Engineer: The starting design is a 94-residue minibinder against VP4 from Microviridae.

Target: MGCNKPLIRFYVPHDREASGRVYSLASFNEIHKTKMTYENLMYRKDVMLIPCGQCTGCRLRKRKDWATRMELEAYGHNKESVWFITLTYDDDHVPTQDTETGEIYKGGINIWKGTSERPRTTQTLSVEDTQLFIKRLRKAVKEPLRYFLAGEYGDNTARPHYHMILYGWHPDDLKPIHKLSKHGHYTSDKLVKIWGQGAVDIAQATPETYNYVAGYVTKKLYGNDKKRYQKMGLIPPFCTMSRKPGLGDQWFQDHQERLWQQGYIQLTNGKRAAIPEYYWRKLEAENPEKAWRIKRYRQEKAIASLIERNAETDKSYAEQLKDKEASMSKKMSKAKGVF

Starting design: SNLSDEDVKEIKKLIKKFKKILKKYFELGDKMPYSKEAEEARNEALSLAVQIIEIFKDNDNKEFKEFYKEFKKDKEKNLKLAMILVSIIEKAIQ

In silico complex, binder last:
Amino acid sequence: MGCNKPLIRFYVPHDREASGRVYSLASFNEIHKTKMTYENLMYRKDVMLIPCGQCTGCRLRKRKDWATRMELEAYGHNKESVWFITLTYDDDHVPTQDTETGEIYKGGINIWKGTSERPRTTQTLSVEDTQLFIKRLRKAVKEPLRYFLAGEYGDNTARPHYHMILYGWHPDDLKPIHKLSKHGHYTSDKLVKIWGQGAVDIAQATPETYNYVAGYVTKKLYGNDKKRYQKMGLIPPFCTMSRKPGLGDQWFQDHQERLWQQGYIQLTNGKRAAIPEYYWRKLEAENPEKAWRIKRYRQEKAIASLIERNAETDKSYAEQLKDKEASMSKKMSKAKGVF
Amino acid sequence: SNLSDEDVKEIKKLIKKFKKILKKYFELGDKMPYSKEAEEARNEALSLAVQIIEIFKDNDNKEFKEFYKEFKKDKEKNLKLAMILVSIIEKAIQ
Repeated sequence: MGCNKPLIRFYVPHDREASGRVYSLASFNEIHKTKMTYENLMYRKDVMLIPCGQCTGCRLRKRKDWATRMELEAYGHNKESVWFITLTYDDDHVPTQDTETGEIYKGGINIWKGTSERPRTTQTLSVEDTQLFIKRLRKAVKEPLRYFLAGEYGDNTARPHYHMILYGWHPDDLKPIHKLSKHGHYTSDKLVKIWGQGAVDIAQATPETYNYVAGYVTKKLYGNDKKRYQKMGLIPPFCTMSRKPGLGDQWFQDHQERLWQQGYIQLTNGKRAAIPEYYWRKLEAENPEKAWRIKRYRQEKAIASLIERNAETDKSYAEQLKDKEASMSKKMSKAKGVF
Repeated sequence: SNLSDEDVKEIKKLIKKFKKILKKYFELGDKMPYSKEAEEARNEALSLAVQIIEIFKDNDNKEFKEFYKEFKKDKEKNLKLAMILVSIIEKAIQ
């Protein structure tokens, strides 16, 4: 389990809540007046350990799942048709919020007032702008397009911008950007016109770009972060993507038997990826007995590994998970996106 | 600890077999966990674990008793509990 702080779903006999009740480990012990550990709970039939969705491990797993699915989506496309696109605003079009009135308008600047905890006006993201861009792009390009899009604020400038992986696009008007920091980057007059609000930067997609764009998924996971963004007059970072089918579906349909035999995905950079949650859901729908046996196997292997590790250390599972989260957090604070 | 020397010797022999088949199970399962061969290895591991636990079942070890109660509730089919119980037994007879 990749979660650093698993929750406990507990099924009480004759409880009106048939789906079980969910606790943190601490609240479970407080409410039931017990001193249970994860080790004590992991074997129980009336308990399920479930991901918390908010810890570093859950965020990292979701990022890895999306990066894997973006790479596997490329399988169904000509590799020269998969692009990493950055959309930026010019000064006249950047969405701006007046934090006193709540009004959103175009072409403002960031204004701070003294030591105030929030600005007077802020440059913000726009979901609508991205929706309209995709709509105009599909109208202009008569071929099927698929995409993953993330909205984010610049680390240094706080300026809103968007990154997109675009599949199935065959441009005929790419123009190189003649800067050393932009080697292998292009613009397109047609795409600039379709965006209509600033500049467009285009590069061929790589595994590094999938990982980079997937990094923004983790910013959407925290409800407390949503309130922080709203207090600052900001639309929270967000992601949108092609659905029906989900990204990577063609690869799954063509390779699922080998996938279930291996239990991992071999990526093009020589690395192995875990099976994305999207593929697990499809397996459960199509073959619940096989999915159950794989899930059981993974739980049994996890217990065998825990027994071996407990012979080598006095640290509890909770302590081991805490140490792992601290290590992950340290690595994430050092890693910065290039694109 | 009220086990005869003969019981301890038999448990050690069975634990060696259990570890061997468990290793085989994880080798097969890493390739295809739902395969017939993996399920057969899993069932053999369970059978060996039940034999070990049956010899030890009347021992006063408190930790064993607690997990044994849960193993019996699950009709002796929970391999996770079986591995935990065998680990407890192995420590107790050292």

How does it sit?

Analyst: Every structure and outcome here is computed from a structural prediction, not measured. The binder's Tyr25, Phe26, Asp30 and Arg42 meet a target helix around Tyr297, Glu300 and Lys301. The binder's loop at 32 to 34 reaches target Gln261 and Ile294, while its third and fourth helices gather around target Tyr43.

Engineer: With that design as the reference, the first round is L79T. Binder Leu79 rests against target Glu300. Does the variant outperform the reference?

Analyst: No, predicted performance is on par, so the reference stays. Threonine still touches Glu300, suggesting that this contact doesn't need leucine's bulk.

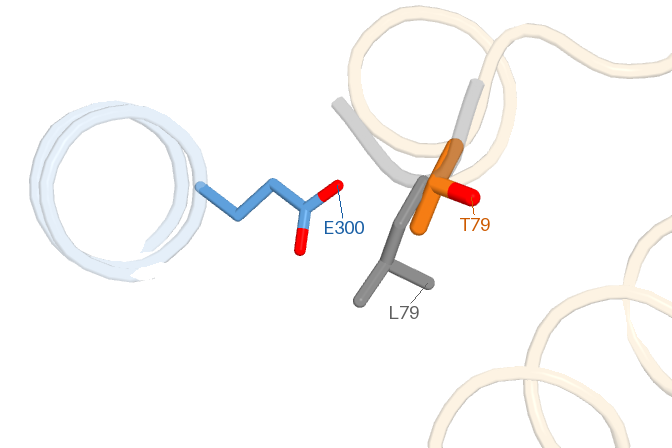
L79T beside target Glu300, with the old side chain gray, the new one orange and target residues blue. These views use one predicted model apiece and draw its polar contacts as dashes; the discussion ignores those that don't recur across predictions.

Engineer: Binder Leu81 lies against target Tyr43. Give me a call on L81I: keep, cut or indifferent?

Analyst: Indifferent; predicted binding is flat, and leucine stays. Isoleucine offers the ring a similar hydrophobic surface. New hydrogen bonds elsewhere, to target Lys45 and Gln299, bring no evident benefit.

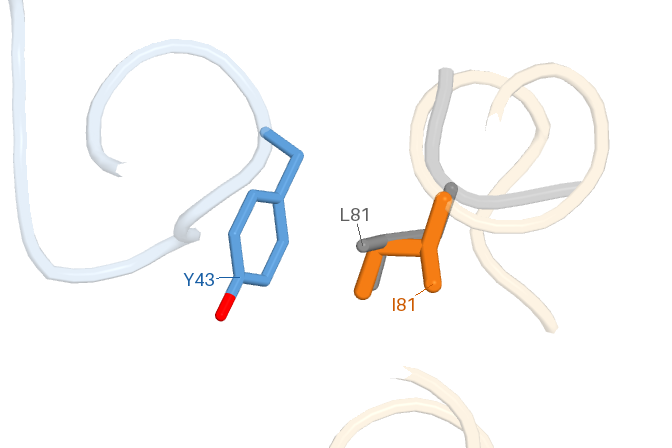
L81I with target Tyr43.

Engineer: Binder Gly29 only grazes target Tyr297, and Glu70 leans on target Tyr43. How do G29W and E70Y together affect affinity?

Analyst: They probably leave it unchanged, and neither is carried forward. The tryptophan covers target Arg293, Ile294 and Tyr297, and the tyrosine stays on Tyr43. However, binder Asp30, Met32 and Pro33 each lose a contact, so gains and losses may cancel.

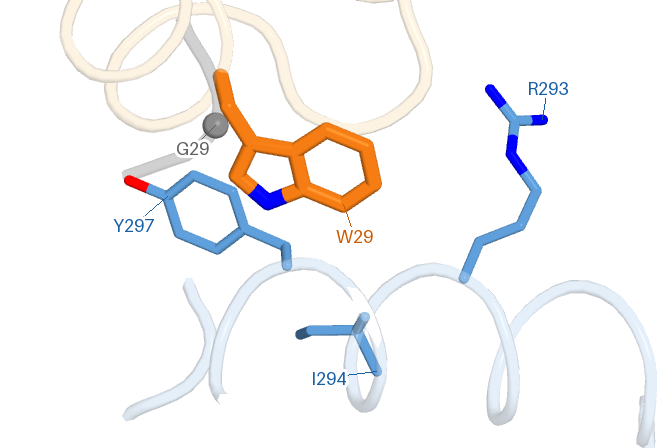
G29W with target Arg293, Ile294 and Tyr297.

Engineer: Binder Lys80 hydrogen-bonds to the backbone of target Met42 and lies along Gln299, Glu300 and Ile303. Assess whether K80F damages binding.

Analyst: It does; predicted binding suffers, so lysine stays. Phenylalanine touches Gln299 and Ile303 but leaves Glu300 and cannot donate the hydrogen bond. Binder Asn78 also loses its bond to the target's Tyr43 backbone. The site seems to want a long chain with a polar tip.

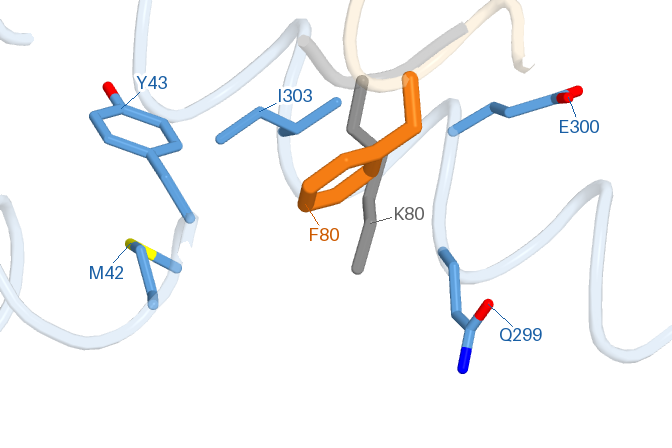
K80F with target Met42, Tyr43, Gln299, Glu300 and Ile303.

Engineer: Binder Pro33 sits on target Ile294 and Tyr297. What's P33D likely to do to binding?

Analyst: Likely enhance it, and this variant becomes the reference. The aspartate itself has no lasting target contact. Instead, binder Met32 gains target Trp260 and Gly263, and binder Tyr34 trades target Lys290 for Tyr297. Removing proline's backbone constraint may let the loop seat its neighbours better.

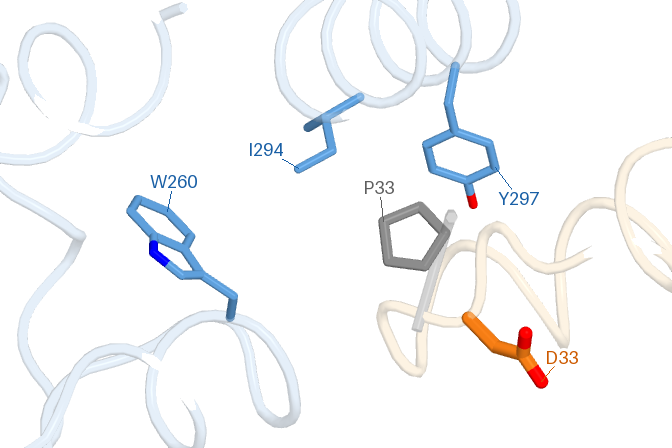
P33D with target Trp260, Ile294 and Tyr297.

Engineer: Binder Met32 now touches target Trp260, Gln261 and Gly263. Is it fair to say that M32R outperforms the reference?

Analyst: No, it is predicted to underperform and is dropped. Arginine contacts target Gln261, Gln262 and Gly263 but gives up Trp260. A charged tip is probably a poor substitute for methionine's nonpolar one beside that ring.

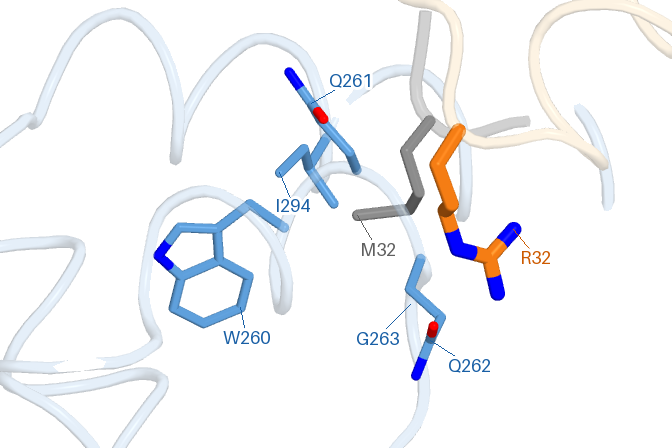
M32R with target Trp260, Gln261, Gln262, Gly263 and Ile294.

Engineer: Binder Phe67 rests on target Tyr43. Keep, cut or indifferent on F67M?

Analyst: Indifferent; modelled binding is flat, and phenylalanine stays. Methionine preserves the contact, so an aromatic ring appears optional here.

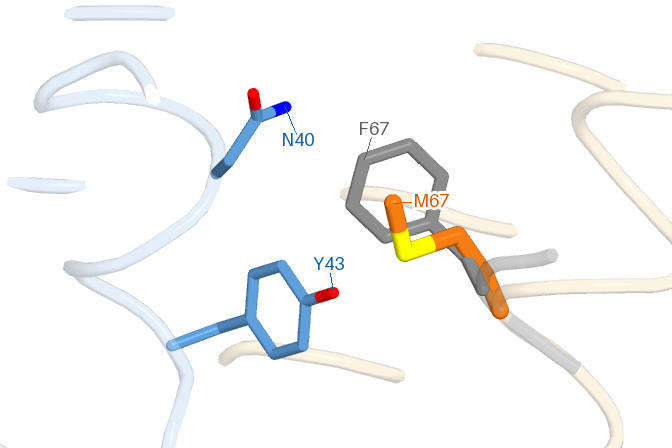
F67M with target Asn40 and Tyr43.

Engineer: Binder Tyr34 lies across target Arg293, Ile294 and Tyr297, and Leu81 against target Tyr43. What do Y34W and L81R do to affinity?

Analyst: They probably lower it, so both are dropped. Tryptophan keeps the same partners, and arginine touches Tyr43 and bonds to its backbone. Yet binder Asn78 and Lys80 lose their hydrogen bonds to the target backbone. Arginine may disrupt that network, though the two changes aren't separated.

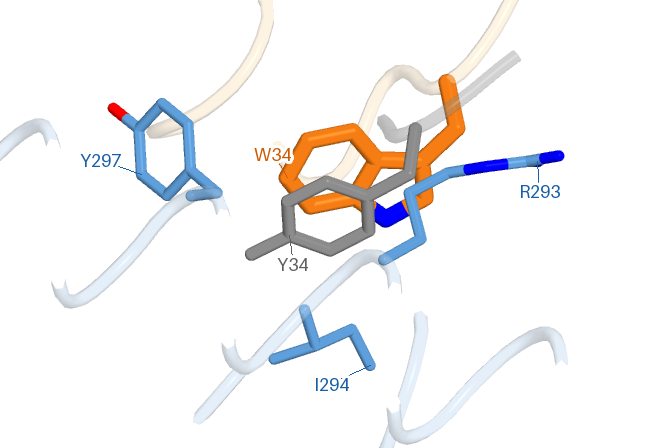
Y34W with target Arg293, Ile294 and Tyr297.

Engineer: Binder Phe26 makes a backbone hydrogen bond to target Tyr297 and nestles among that residue, Glu300, Lys301 and Ala304. Binder Arg42 forms a salt bridge with target Glu300, close to the like-charged Arg296. Do F26Y and R42D damage binding?

Analyst: They do; predicted binding suffers badly, and the reference stands. The variant can't be placed reliably on the target, so there are no new contacts to read. The added hydroxyl might crowd a snug site, or aspartate might repel Glu300. Either or both could be responsible.

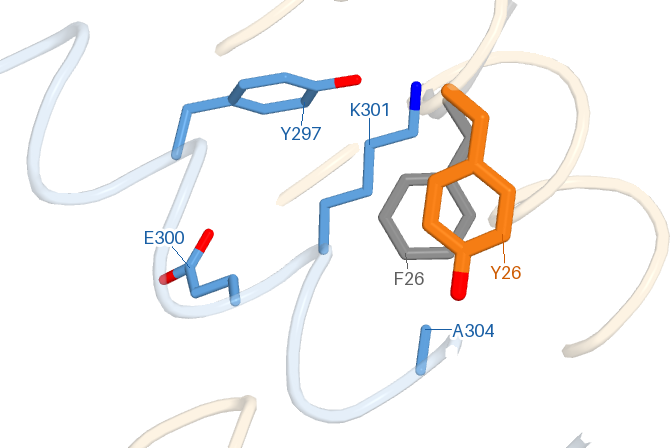
F26Y with target Tyr297, Glu300, Lys301 and Ala304.

Engineer: Binder Glu70 leans on target Tyr43. What's E70Q likely to do?

Analyst: Likely nothing to binding, so glutamate stays. Glutamine only brushes Tyr43, which suggests that neither this contact nor the negative charge matters much.

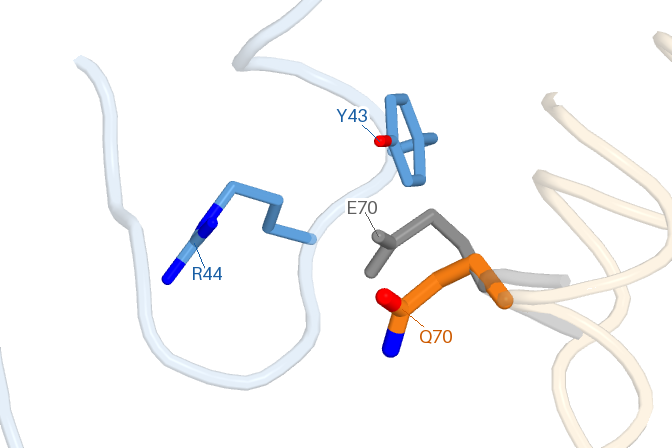
E70Q with target Tyr43 and Arg44.

Engineer: This round pairs M32F with F67Y. Binder Met32 touches target Trp260, Gln261 and Gly263, and Phe67 touches target Tyr43. Does the pair outperform the reference?

Analyst: Yes, it is predicted to, and both changes enter the new reference. Phe32 keeps Trp260 and Gly263, swaps Gln261 for Gln262, and reaches target Trp280 and Ile294. Tyr67 remains on Tyr43. A ring filling that largely hydrophobic patch is a plausible explanation, but neither change is tested alone.

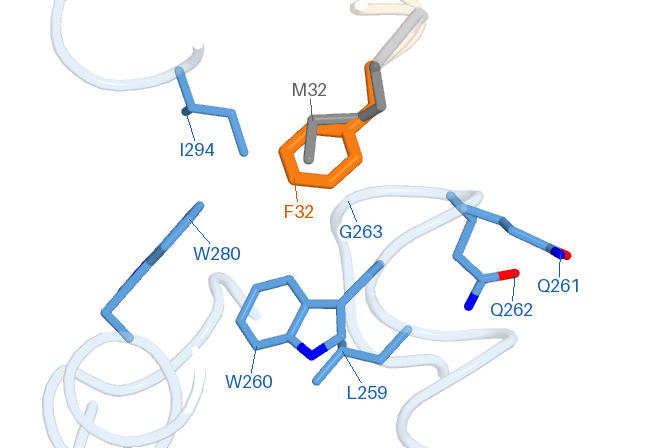
M32F with target Trp260, Gln262, Gly263, Trp280 and Ile294.

Engineer: Binder Phe32 now occupies that patch, and Leu79 rests on target Glu300. Your call on F32H with L79Y?

Analyst: Cut; predicted binding worsens. Tyrosine still meets Glu300, but histidine contacts only target Gln261, Gln262 and Gly263, losing both tryptophans and Ile294. That echoes arginine at this position and suggests polarity is the trouble, although L79Y may contribute.

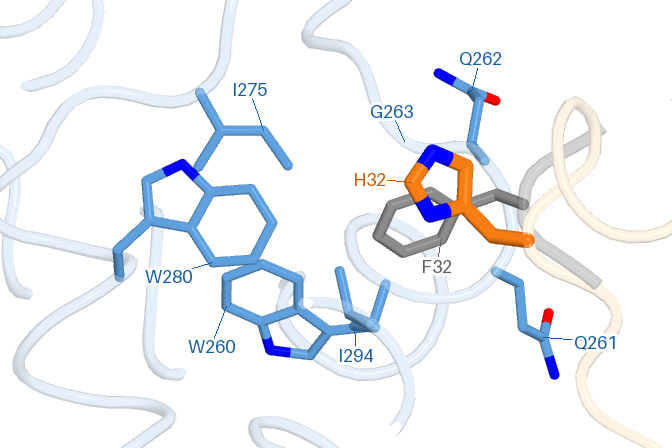
F32H with target Trp260, Gln261, Gln262, Gly263, Trp280 and Ile294.

Engineer: Binder Asp74 touches target Lys45. How does D74A alter affinity?

Analyst: It probably leaves it unchanged, and aspartate stays. Alanine makes no consistent target contact, so the pairing with Lys45, a salt bridge in the starting design, seems dispensable.

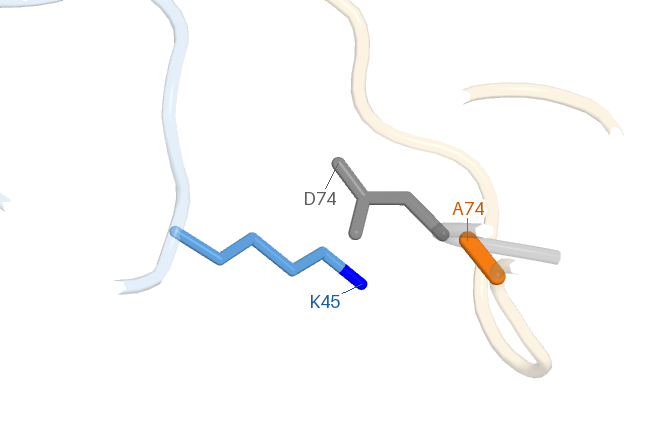
D74A with target Lys45.

Engineer: Binder Tyr34 lies on target Ile294 and Tyr297. Binder Lys80 hydrogen-bonds to target Gln299 and the Met42 backbone, also touching Tyr43, Glu300 and Ile303. Assess whether Y34D with K80A damages binding.

Analyst: It does; modelled binding suffers, and both are dropped. Aspartate exchanges the ring's packing for salt bridges with target Lys290 and Arg293. Alanine retains only Tyr43 and Ile303. The new charge pairs apparently don't repay the lost packing and hydrogen bonds, though the cost can't be divided between the changes.

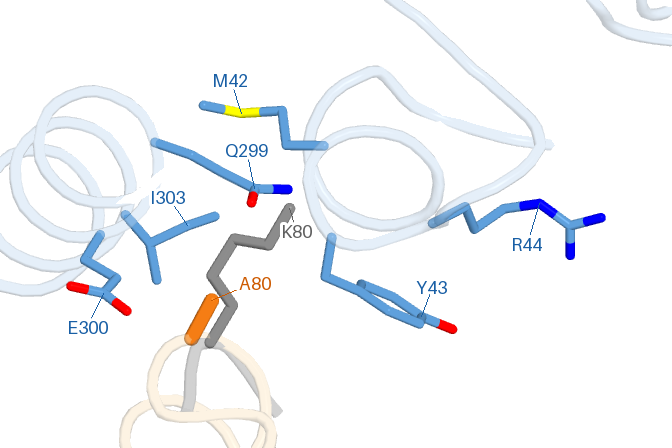
K80A with target Met42, Tyr43, Gln299, Glu300 and Ile303.

Engineer: Which design comes out best overall?

Analyst: The one carrying P33D, M32F and F67Y. It is predicted to bind far better than the start, with a confidently modelled interface.

Final design: SNLSDEDVKEIKKLIKKFKKILKKYFELGDKFDYSKEAEEARNEALSLAVQIIEIFKDNDNKEFKEYYKEFKKDKEKNLKLAMILVSIIEKAIQ

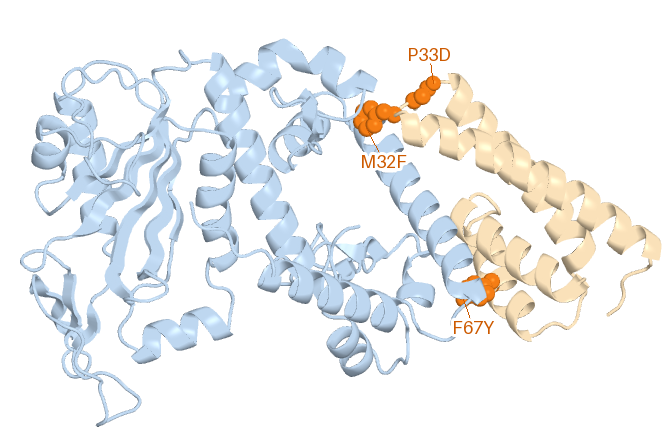
The whole final complex, with the target pale blue, the binder pale orange and side chains that differ from the start as orange spheres.

Engineer: So what does this target want from a binder?

Analyst: The predictions favor a hydrophobic ring at binder position 32, reaching target Trp260, Trp280 and Ile294, with aspartate rather than proline at 33. They favor lysine at 80, bonding to the target's Met42 backbone alongside binder Asn78's bond to the Tyr43 backbone.

On the target helix, they support retaining binder Phe26 and Arg42 around Glu300, and Tyr34 on Ile294 and Tyr297, though these are only changed in pairs. Binder positions 67, 70, 74 and 79 tolerate some variety, and 81 accepts leucine or isoleucine.

They disfavor polar side chains at 32, removing the polar tip at 80, and especially F26Y combined with R42D. An added hydrogen bond or salt bridge is not expected to help much if it displaces good contacts already there.